The starting design is a nanobody aimed at a tail assembly chaperone. Its structures, and every outcome below, are computed predictions rather than measurements.

Target: MSNIISLDNVREEADRKFGAPVPVQIDKDTTVYLRNAMRLKKEARKEILKQLDVIKLFNAKPDEDATEADNDKMAAAVFKILGLAAGKDSKTLLDAIDDDVAIATEVLSRWLEETQAGEASSSED

Starting nanobody: QVQLVESGGGLVQTGDSLRLSCAASGRISINYALGWFRQAPGKERELVAAITVLDASTYYADFAKGRFTISRDNAKNMLYLRMSSLKPEDTAVYYCAALPARSIYSRTPTADYWGQGTQVTVSS

The predicted pose of the binder on its target:
């Protein structure tokens, strides 16, 4: 009777230890989830890091030198990262964002803050 | 939506060190940087140093290299400027600022958000 592994209980413990999913409410009835970076597969994390490098290069290019192609690459990098973080929820999330790069960038910024906040806090003296 | 509050300014002597602090509130996009500008009397504001949100890449104006260090504590949302080997020429109002990262490398860097400024005075 007491040997049952409860996936809900195990998920709660993993969320406390490794970071909970970041919820994105796209309407009153629908919430999608971005996985915490500690919960992503190695391949997804590697690809996210690659796409963050694209954003870093974009950020290092002076405004007067940036082209529309540069803007397109940056936007694609943002959407790629969100898709990888959302996993199964990728299509639902990206459809709701509807190619709005400003909204996508804000969602990404919040995800990065949340997924790294636990590590920074735990390093306090 | 970004609020910036500086502290740590004051009167010091040539050769002294001083650390400026900036408490940031609100969201700062990954394509932004936090930075310090300064404005001496009768001069235009100039970028002193900046640190990018995404990867903490740093920029220093030529006059700051080797003497000033910018750093950020993401958990506390604090920006710091440690200034050493201060000279009378460093006398200015120092402003915490948030700017698009690409503005760091423009010919005339400027910011979207500004603090109220903190006075640094370096006496002979």
């Amino acid at each position: 009777m007491s040997n049952i592994i409860s996936l809900d209980n195990v998920r709660e413990e993993a969320d406390r230890k490794f970071g909970a999913p970041v919820p994105v409410q796209i309407d009153k009835d629908t919430t999608v989830y971005l996985r915490n970076a500690m919960r992503l597969k190695k391949e997804a994390r590697k690809e996210i890091l690659k796409q963050l490098d694209v954003i870093k290069l974009f950020n290092a290019k002076p405004d007067e030198d940036a082209t529309e192609a540069d803007n397109d690459k940056m936007a694609a990098a943002v959407f790629k990262i969100l898709g990888l973080a959302a996993g199964k929820d990728s299509k639902t999330l990206l459809d709701a964002i509807d190619d709005d790069v400003a909204i996508a960038t804000e969602v990404l910024s919040r995800w990065l803050e949340e997924t790294q906040a636990g590590e920074a806090s735990s390093s306090e003296d | 939506q970004v609020q910036l509050v500086e502290s740590g300014g004051g009167l010091v002597q040539t050769g002294d060190s001083l650390r400026l602090s900036c408490a940031a509130s609100g969201r700062i996009s990954i394509n932004y940087a936090l930075g310090w500008f300064r404005q001496a009397p009768g001069k235009e504001r100039e970028l002193v140093a900046a640190i990018t949100v995404l990867d903490a890449s740093t920029y220093y104006a030529d006059f700051a290299k080797g003497r000033f260090t910018i750093s950020r504590d993401n958990a506390k949302n604090m920006l710091y400027l440690r200034m050493s080997s201060l000279k009378p020429e460093d006398t200015a109002v120092y402003y915490c600022a948030a700017l698009p990262a690409r503005s760091i490398y423009s010919r005339t860097p400027t910011a979207d958000y500004w603090g109220q400024g903190t006075q640094v005075t370096v006496s002979s």

Numbering runs sequentially along each chain, not by an antibody scheme. The nanobody sits on a largely helical surface. In CDR1, R27 lies against target R110, and I30 touches target I55, L108, S109 and L112. In CDR2, L54 and D55 meet target K56. CDR3 follows target residues 58 to 64, where R102 and R107 form salt bridges with target D63 and E64. All mutations are in the nanobody, and the starting design is the first lead.

## Mutant 1

Problem: Which way does N31S+D55T+S106G shift predicted affinity?

Solution: Downward, with no reliable pose. In the lead, N31 grazes target N59, D55 rests on target K56, and S106 hydrogen-bonds to target E64. Losing the acid and the hydroxyl may matter, but the mutations cannot be judged separately.

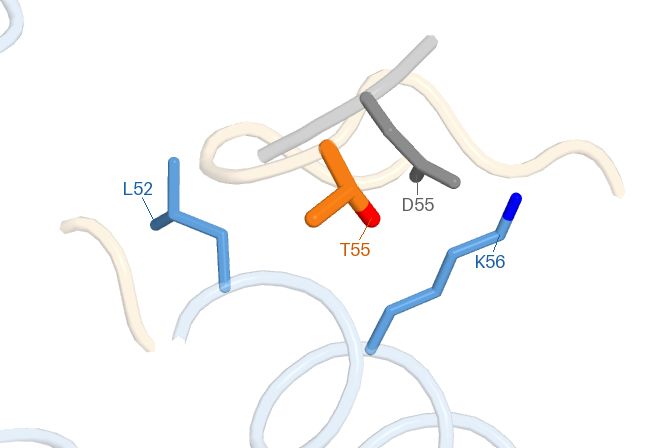
D55T near target L52 and K56, with the old side chain gray, the new one orange and target residues blue. Dashes in these pictures mark polar contacts in a single prediction; some don't hold up in repeat predictions, and the text doesn't count them.

## Mutant 2

Problem: Would I28L outcompete the current lead?

Solution: Yes, it is predicted to win by a wide margin and becomes the lead. This CDR1 position goes from brushing target E113 to having no stable contact. S106 gains a hydrogen bond to the target D63 backbone, while R102 loses packing on D63 and R107 its salt bridge to target E64. These shifts hardly explain the gain.

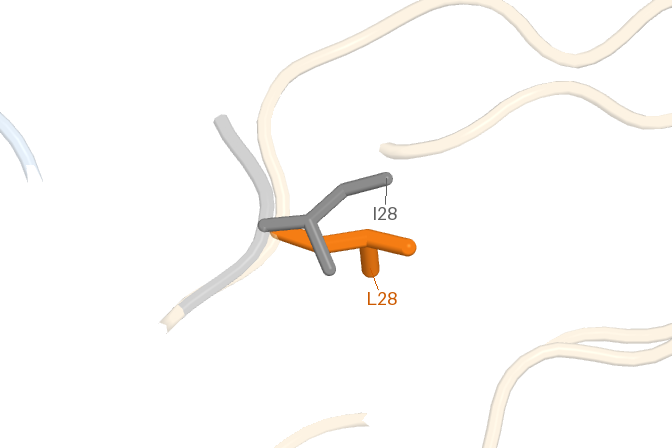
I28L, with no target residue close enough to draw.

## Mutant 3

Problem: Does T108R raise binding?

Solution: No, predicted binding is flat, so the lead stays. Neither side chain holds the target from this CDR3 position. Elsewhere, R102 and R107 recover their lost contacts, and S106 gives up its new one.

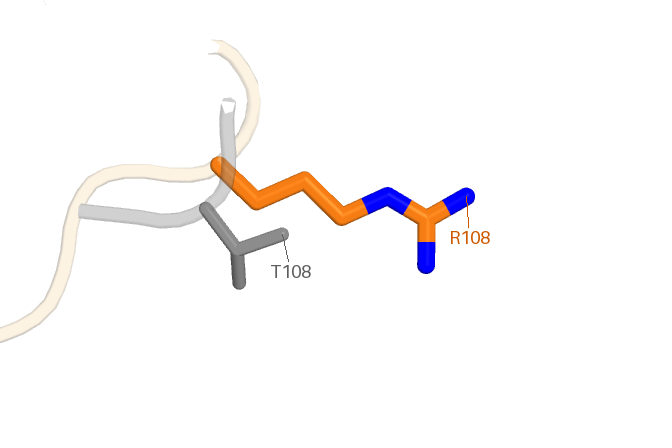
T108R, with no target residue nearby.

## Mutant 4

Problem: Weaker or stronger: the nanobody with I104V?

Solution: Stronger, by prediction, and V104 is carried forward. Neither isoleucine nor the smaller valine makes steady contact from this CDR3 position, so the contacts leave the improvement unexplained.

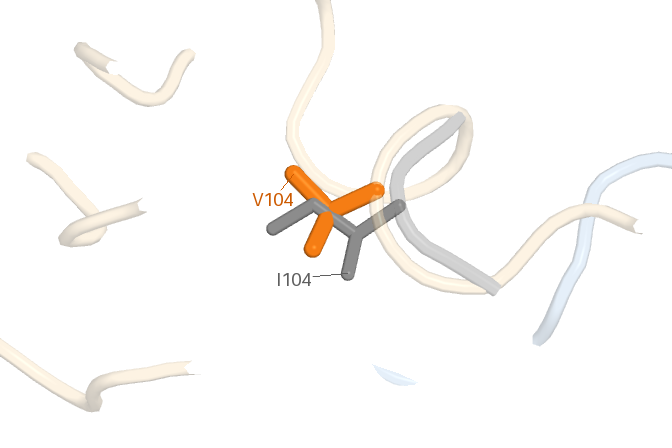
I104V, with no target residue within drawing range.

## Mutant 5

Problem: In which direction, if any, does A56G move binding?

Solution: Neither; computed binding holds level, and the lead is unchanged. This CDR2 residue has no lasting target contact with or without its methyl group.

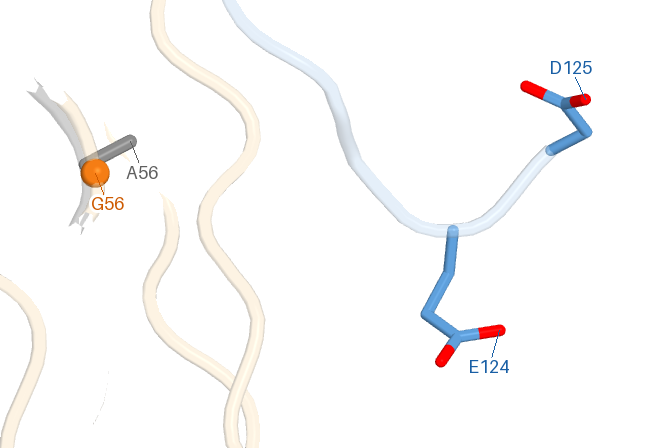
A56G with target E124 and D125.

## Mutant 6

Problem: Which way does T108R shift affinity now that V104 is present?

Solution: Neither way; affinity is expected to stay about the same. The arginine again finds no steady partner and is not kept.

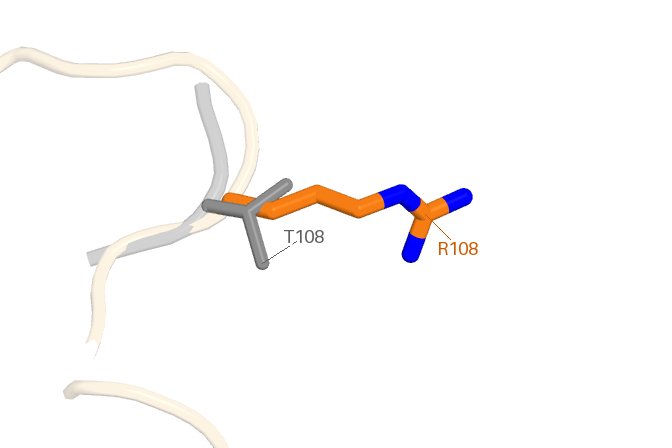
T108R, with no target residue close enough to show.

## Mutant 7

Problem: Would R27Y+D55A+R102S outcompete the current lead?

Solution: No, it is predicted to lose heavily, with no dependable pose. In the lead, R27 pairs with target E113 despite the like charge of target R110, and D55 touches target K56. R102 lies along target F58, N59 and K61 and pairs with D63. Removing these charges plausibly costs much, though no single mutation can be blamed.

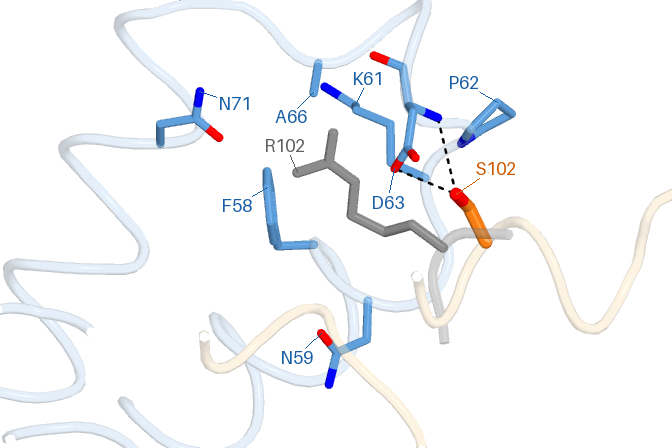
R102S with target F58, N59, K61 and D63.

## Mutant 8

Problem: Does I30M raise binding?

Solution: No, modelled binding is flat, and I30 stays. Methionine still contacts target I55, L108 and L112 and keeps the backbone hydrogen bonds to target N59 and S109, losing only the packing on S109. This greasy patch apparently accepts either aliphatic side chain.

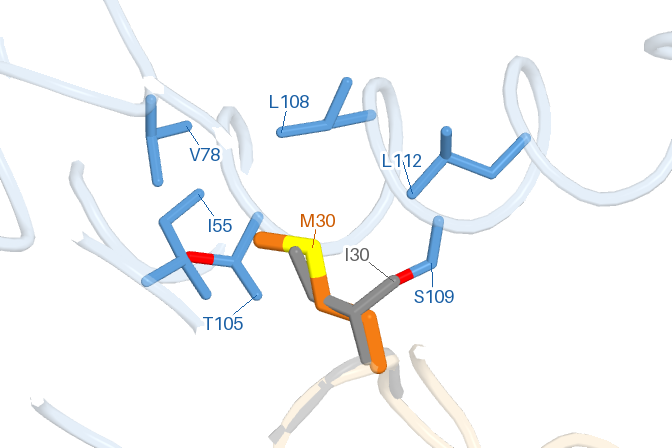
I30M among target I55, L108, S109 and L112.

## Mutant 9

Problem: Weaker or stronger: the nanobody with A101L?

Solution: Much weaker in the prediction, and it is dropped. A101 in CDR3 sits against target N59, whereas the leucine mutant has no trustworthy pose. There is probably too little room for the larger side chain.

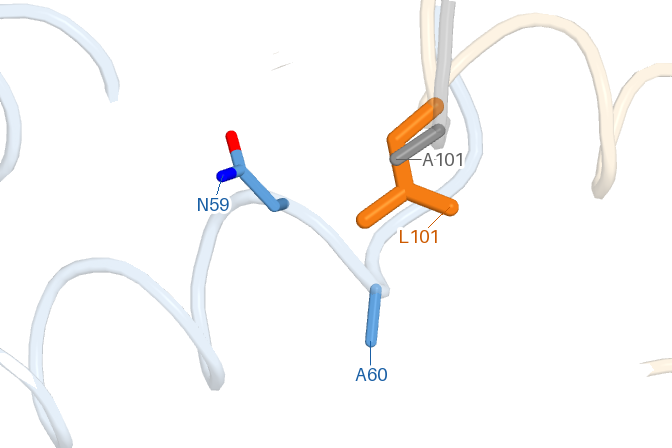
A101L beside target N59 and A60.

## Mutant 10

Problem: In which direction, if any, does I30Y+S106I+R107Q move binding?

Solution: Sharply downward, by prediction, leaving the pose uncertain and the lead in place. Tyrosine may crowd the patch I30 occupies. Isoleucine lacks the hydroxyl S106 offers target D63 and E64, and glutamine cannot replace the R107 salt bridge to E64. Any of these could contribute.

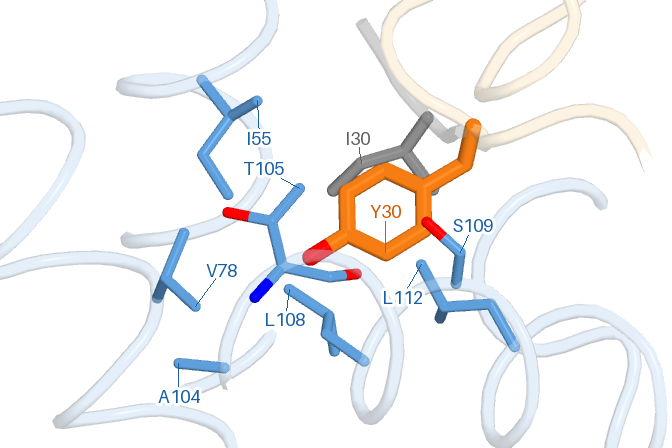
I30Y, laid onto the earlier design's pose, with target I55, L108, S109 and L112.

## Mutant 11

Problem: Which way does L54E shift affinity?

Solution: Predicted affinity falls steeply, so L54 stays. Leucine nestles against target I55 and K56; with glutamate, no convincing pose emerges. Despite the nearby lysine, this spot seems to need nonpolar packing more than a negative charge.

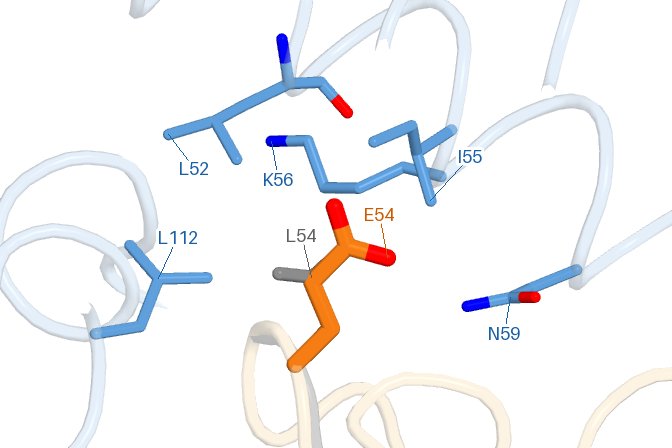
L54E, laid onto the earlier design's pose, with target I55 and K56.

## Mutant 12

Problem: Would L28I+N31L+A56G outcompete the current lead?

Solution: Yes, it is predicted to, and all three mutations are carried forward. Where N31 only grazed target N59, L31 packs against target F58, M74 and T105, although I30 loses touch with target I55. Neither I28 nor G56 makes steady contact. The new hydrophobic packing is a plausible cause, but this mutant does not isolate it.

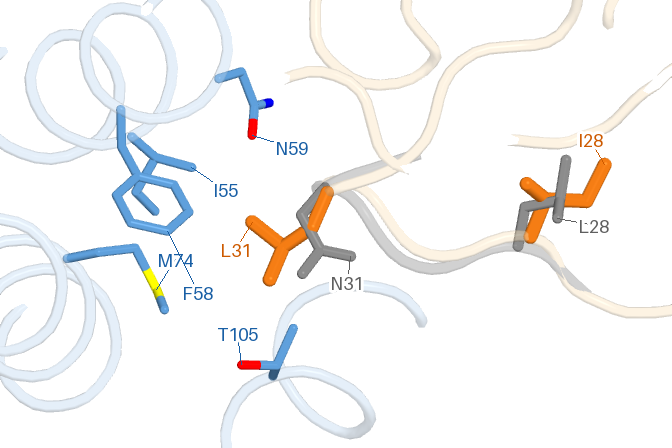
N31L and L28I with target F58, N59, M74 and T105.

## Mutant 13

Problem: Does A101Q+R102H+R107Y raise binding?

Solution: No, it lowers predicted binding greatly and is set aside without a reliable pose. It replaces the arginines paired with target D63 and E64 and adds bulk beside target N59. Lost charge and crowding are both possible causes.

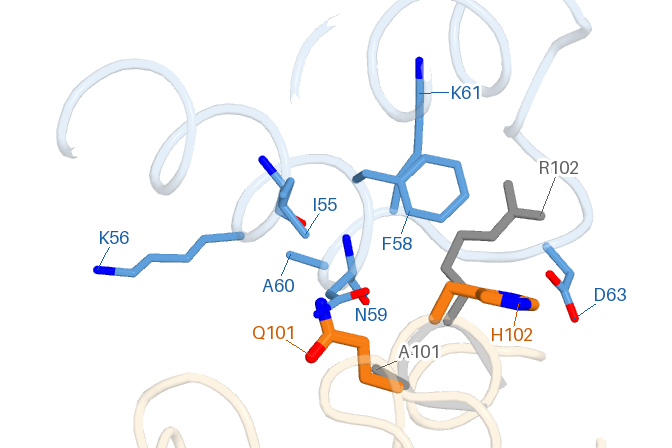
R102H and A101Q, laid onto the earlier design's pose, with target F58, N59, K61 and D63.

## Mutant 14

Problem: Weaker or stronger: the nanobody with S29G+Y105P+S106A?

Solution: Neither; the prediction is about even, and the lead stands. Position 29 barely meets the target either way. P105 keeps contact with target P62 but not A60, and A106 loses the serine's hydrogen bonds to target D63 and E64. The backbone hydrogen bond of R102 moves from target N59 to D63. The lost contacts look dispensable, at least in this combination.

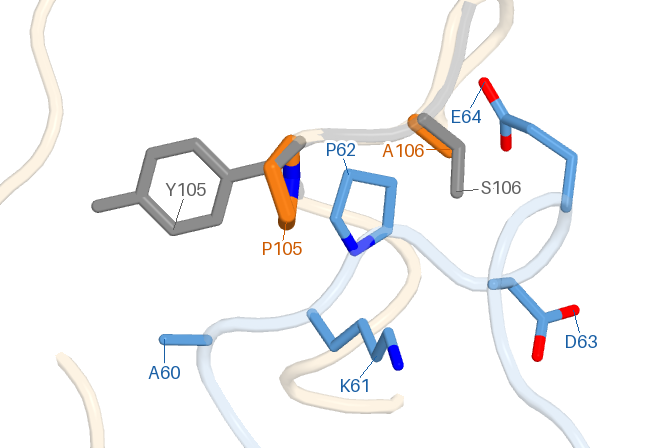
Y105P and S106A along target A60, P62, D63 and E64.

## Mutant 15

Problem: In which direction, if any, does L31N move binding?

Solution: Far downward in the prediction, so L31 stays. Leucine's packing on target F58, M74 and T105 gives way to glancing contact with N59, M74 and T105. This lone reversal supports L31 as the source of the gain in mutant 12, probably because polar asparagine suits the hydrophobic site poorly.

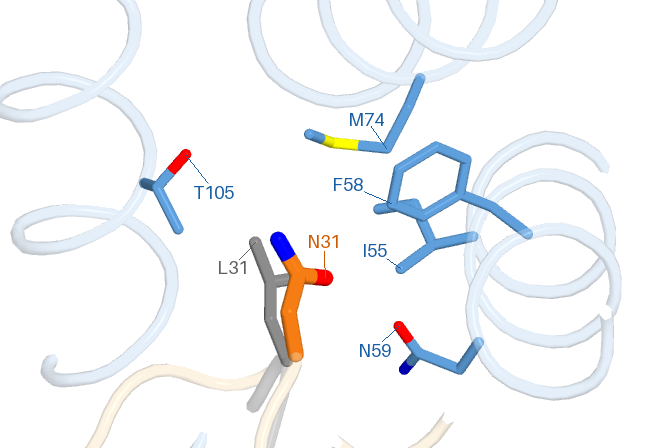
L31N with target F58, N59, M74 and T105.

## Mutant 16

Problem: Which way does L31N+L54I+R107N shift affinity?

Solution: Strongly downward, by prediction, with no settled pose and no change of lead. L31N is already costly alone. The effects of reshaping the side chain on target I55 and K56, and of removing the charge facing target E64, cannot be separated from it.

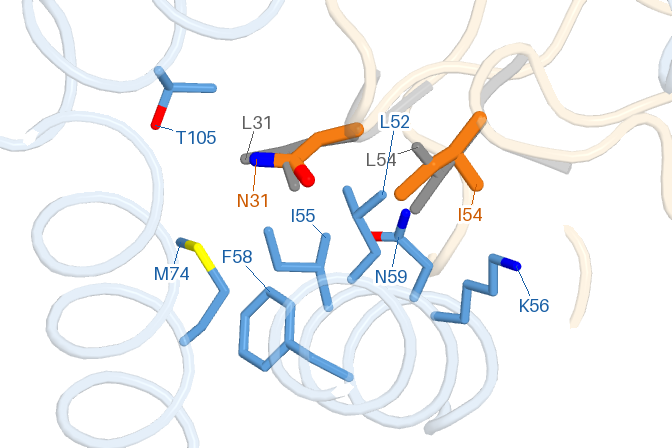
L54I and L31N with target I55, K56, F58, M74 and T105.

## Mutant 17

Problem: Would L54P outcompete the current lead?

Solution: No, it is predicted to lose badly. Proline leaves target I55 and K56 and merely skims target N59, G118 and E119, while nanobody N74 meets E119, suggesting a shifted pose. Like glutamate, proline apparently cannot reproduce leucine's packing.

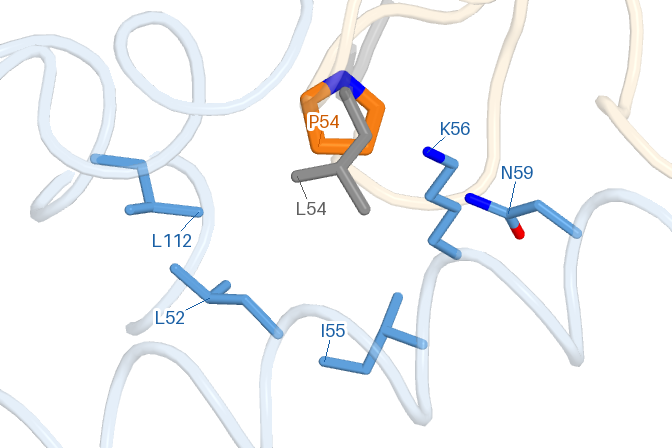
L54P with target I55, K56 and N59.

## What the target wants

The best design is mutant 12, which differs from the start by N31L+A56G+I104V and is predicted to bind far better, with a confidently modelled interface.

Final nanobody: QVQLVESGGGLVQTGDSLRLSCAASGRISILYALGWFRQAPGKERELVAAITVLDGSTYYADFAKGRFTISRDNAKNMLYLRMSSLKPEDTAVYYCAALPARSVYSRTPTADYWGQGTQVTVSS

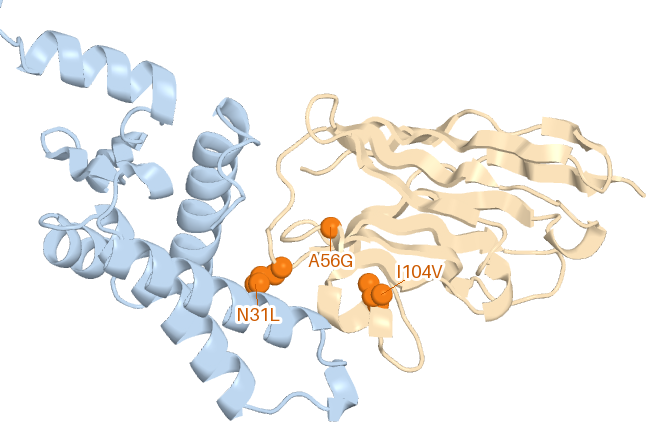
The final complex, with the target pale blue, the nanobody pale orange and side chains that differ from the start as orange spheres.

The predictions favor a hydrophobic core: leucine at nanobody position 31 against target F58, M74 and T105, isoleucine or methionine at 30 against target L108 and L112, and leucine at 54 against target I55 and K56. They favor small alanine at 101, beside target N59, and valine at 104, for reasons the contacts do not reveal.

Around this core, they favor keeping R27, R102 and R107 opposite target E113, D63 and E64, and D55 beside target K56, although these were only changed alongside other residues. Positions 29, 56, 105, 106 and 108 tolerate at least some change. The choices to avoid, by prediction, are asparagine at 31, glutamate or proline at 54, and a bulky residue such as leucine at 101.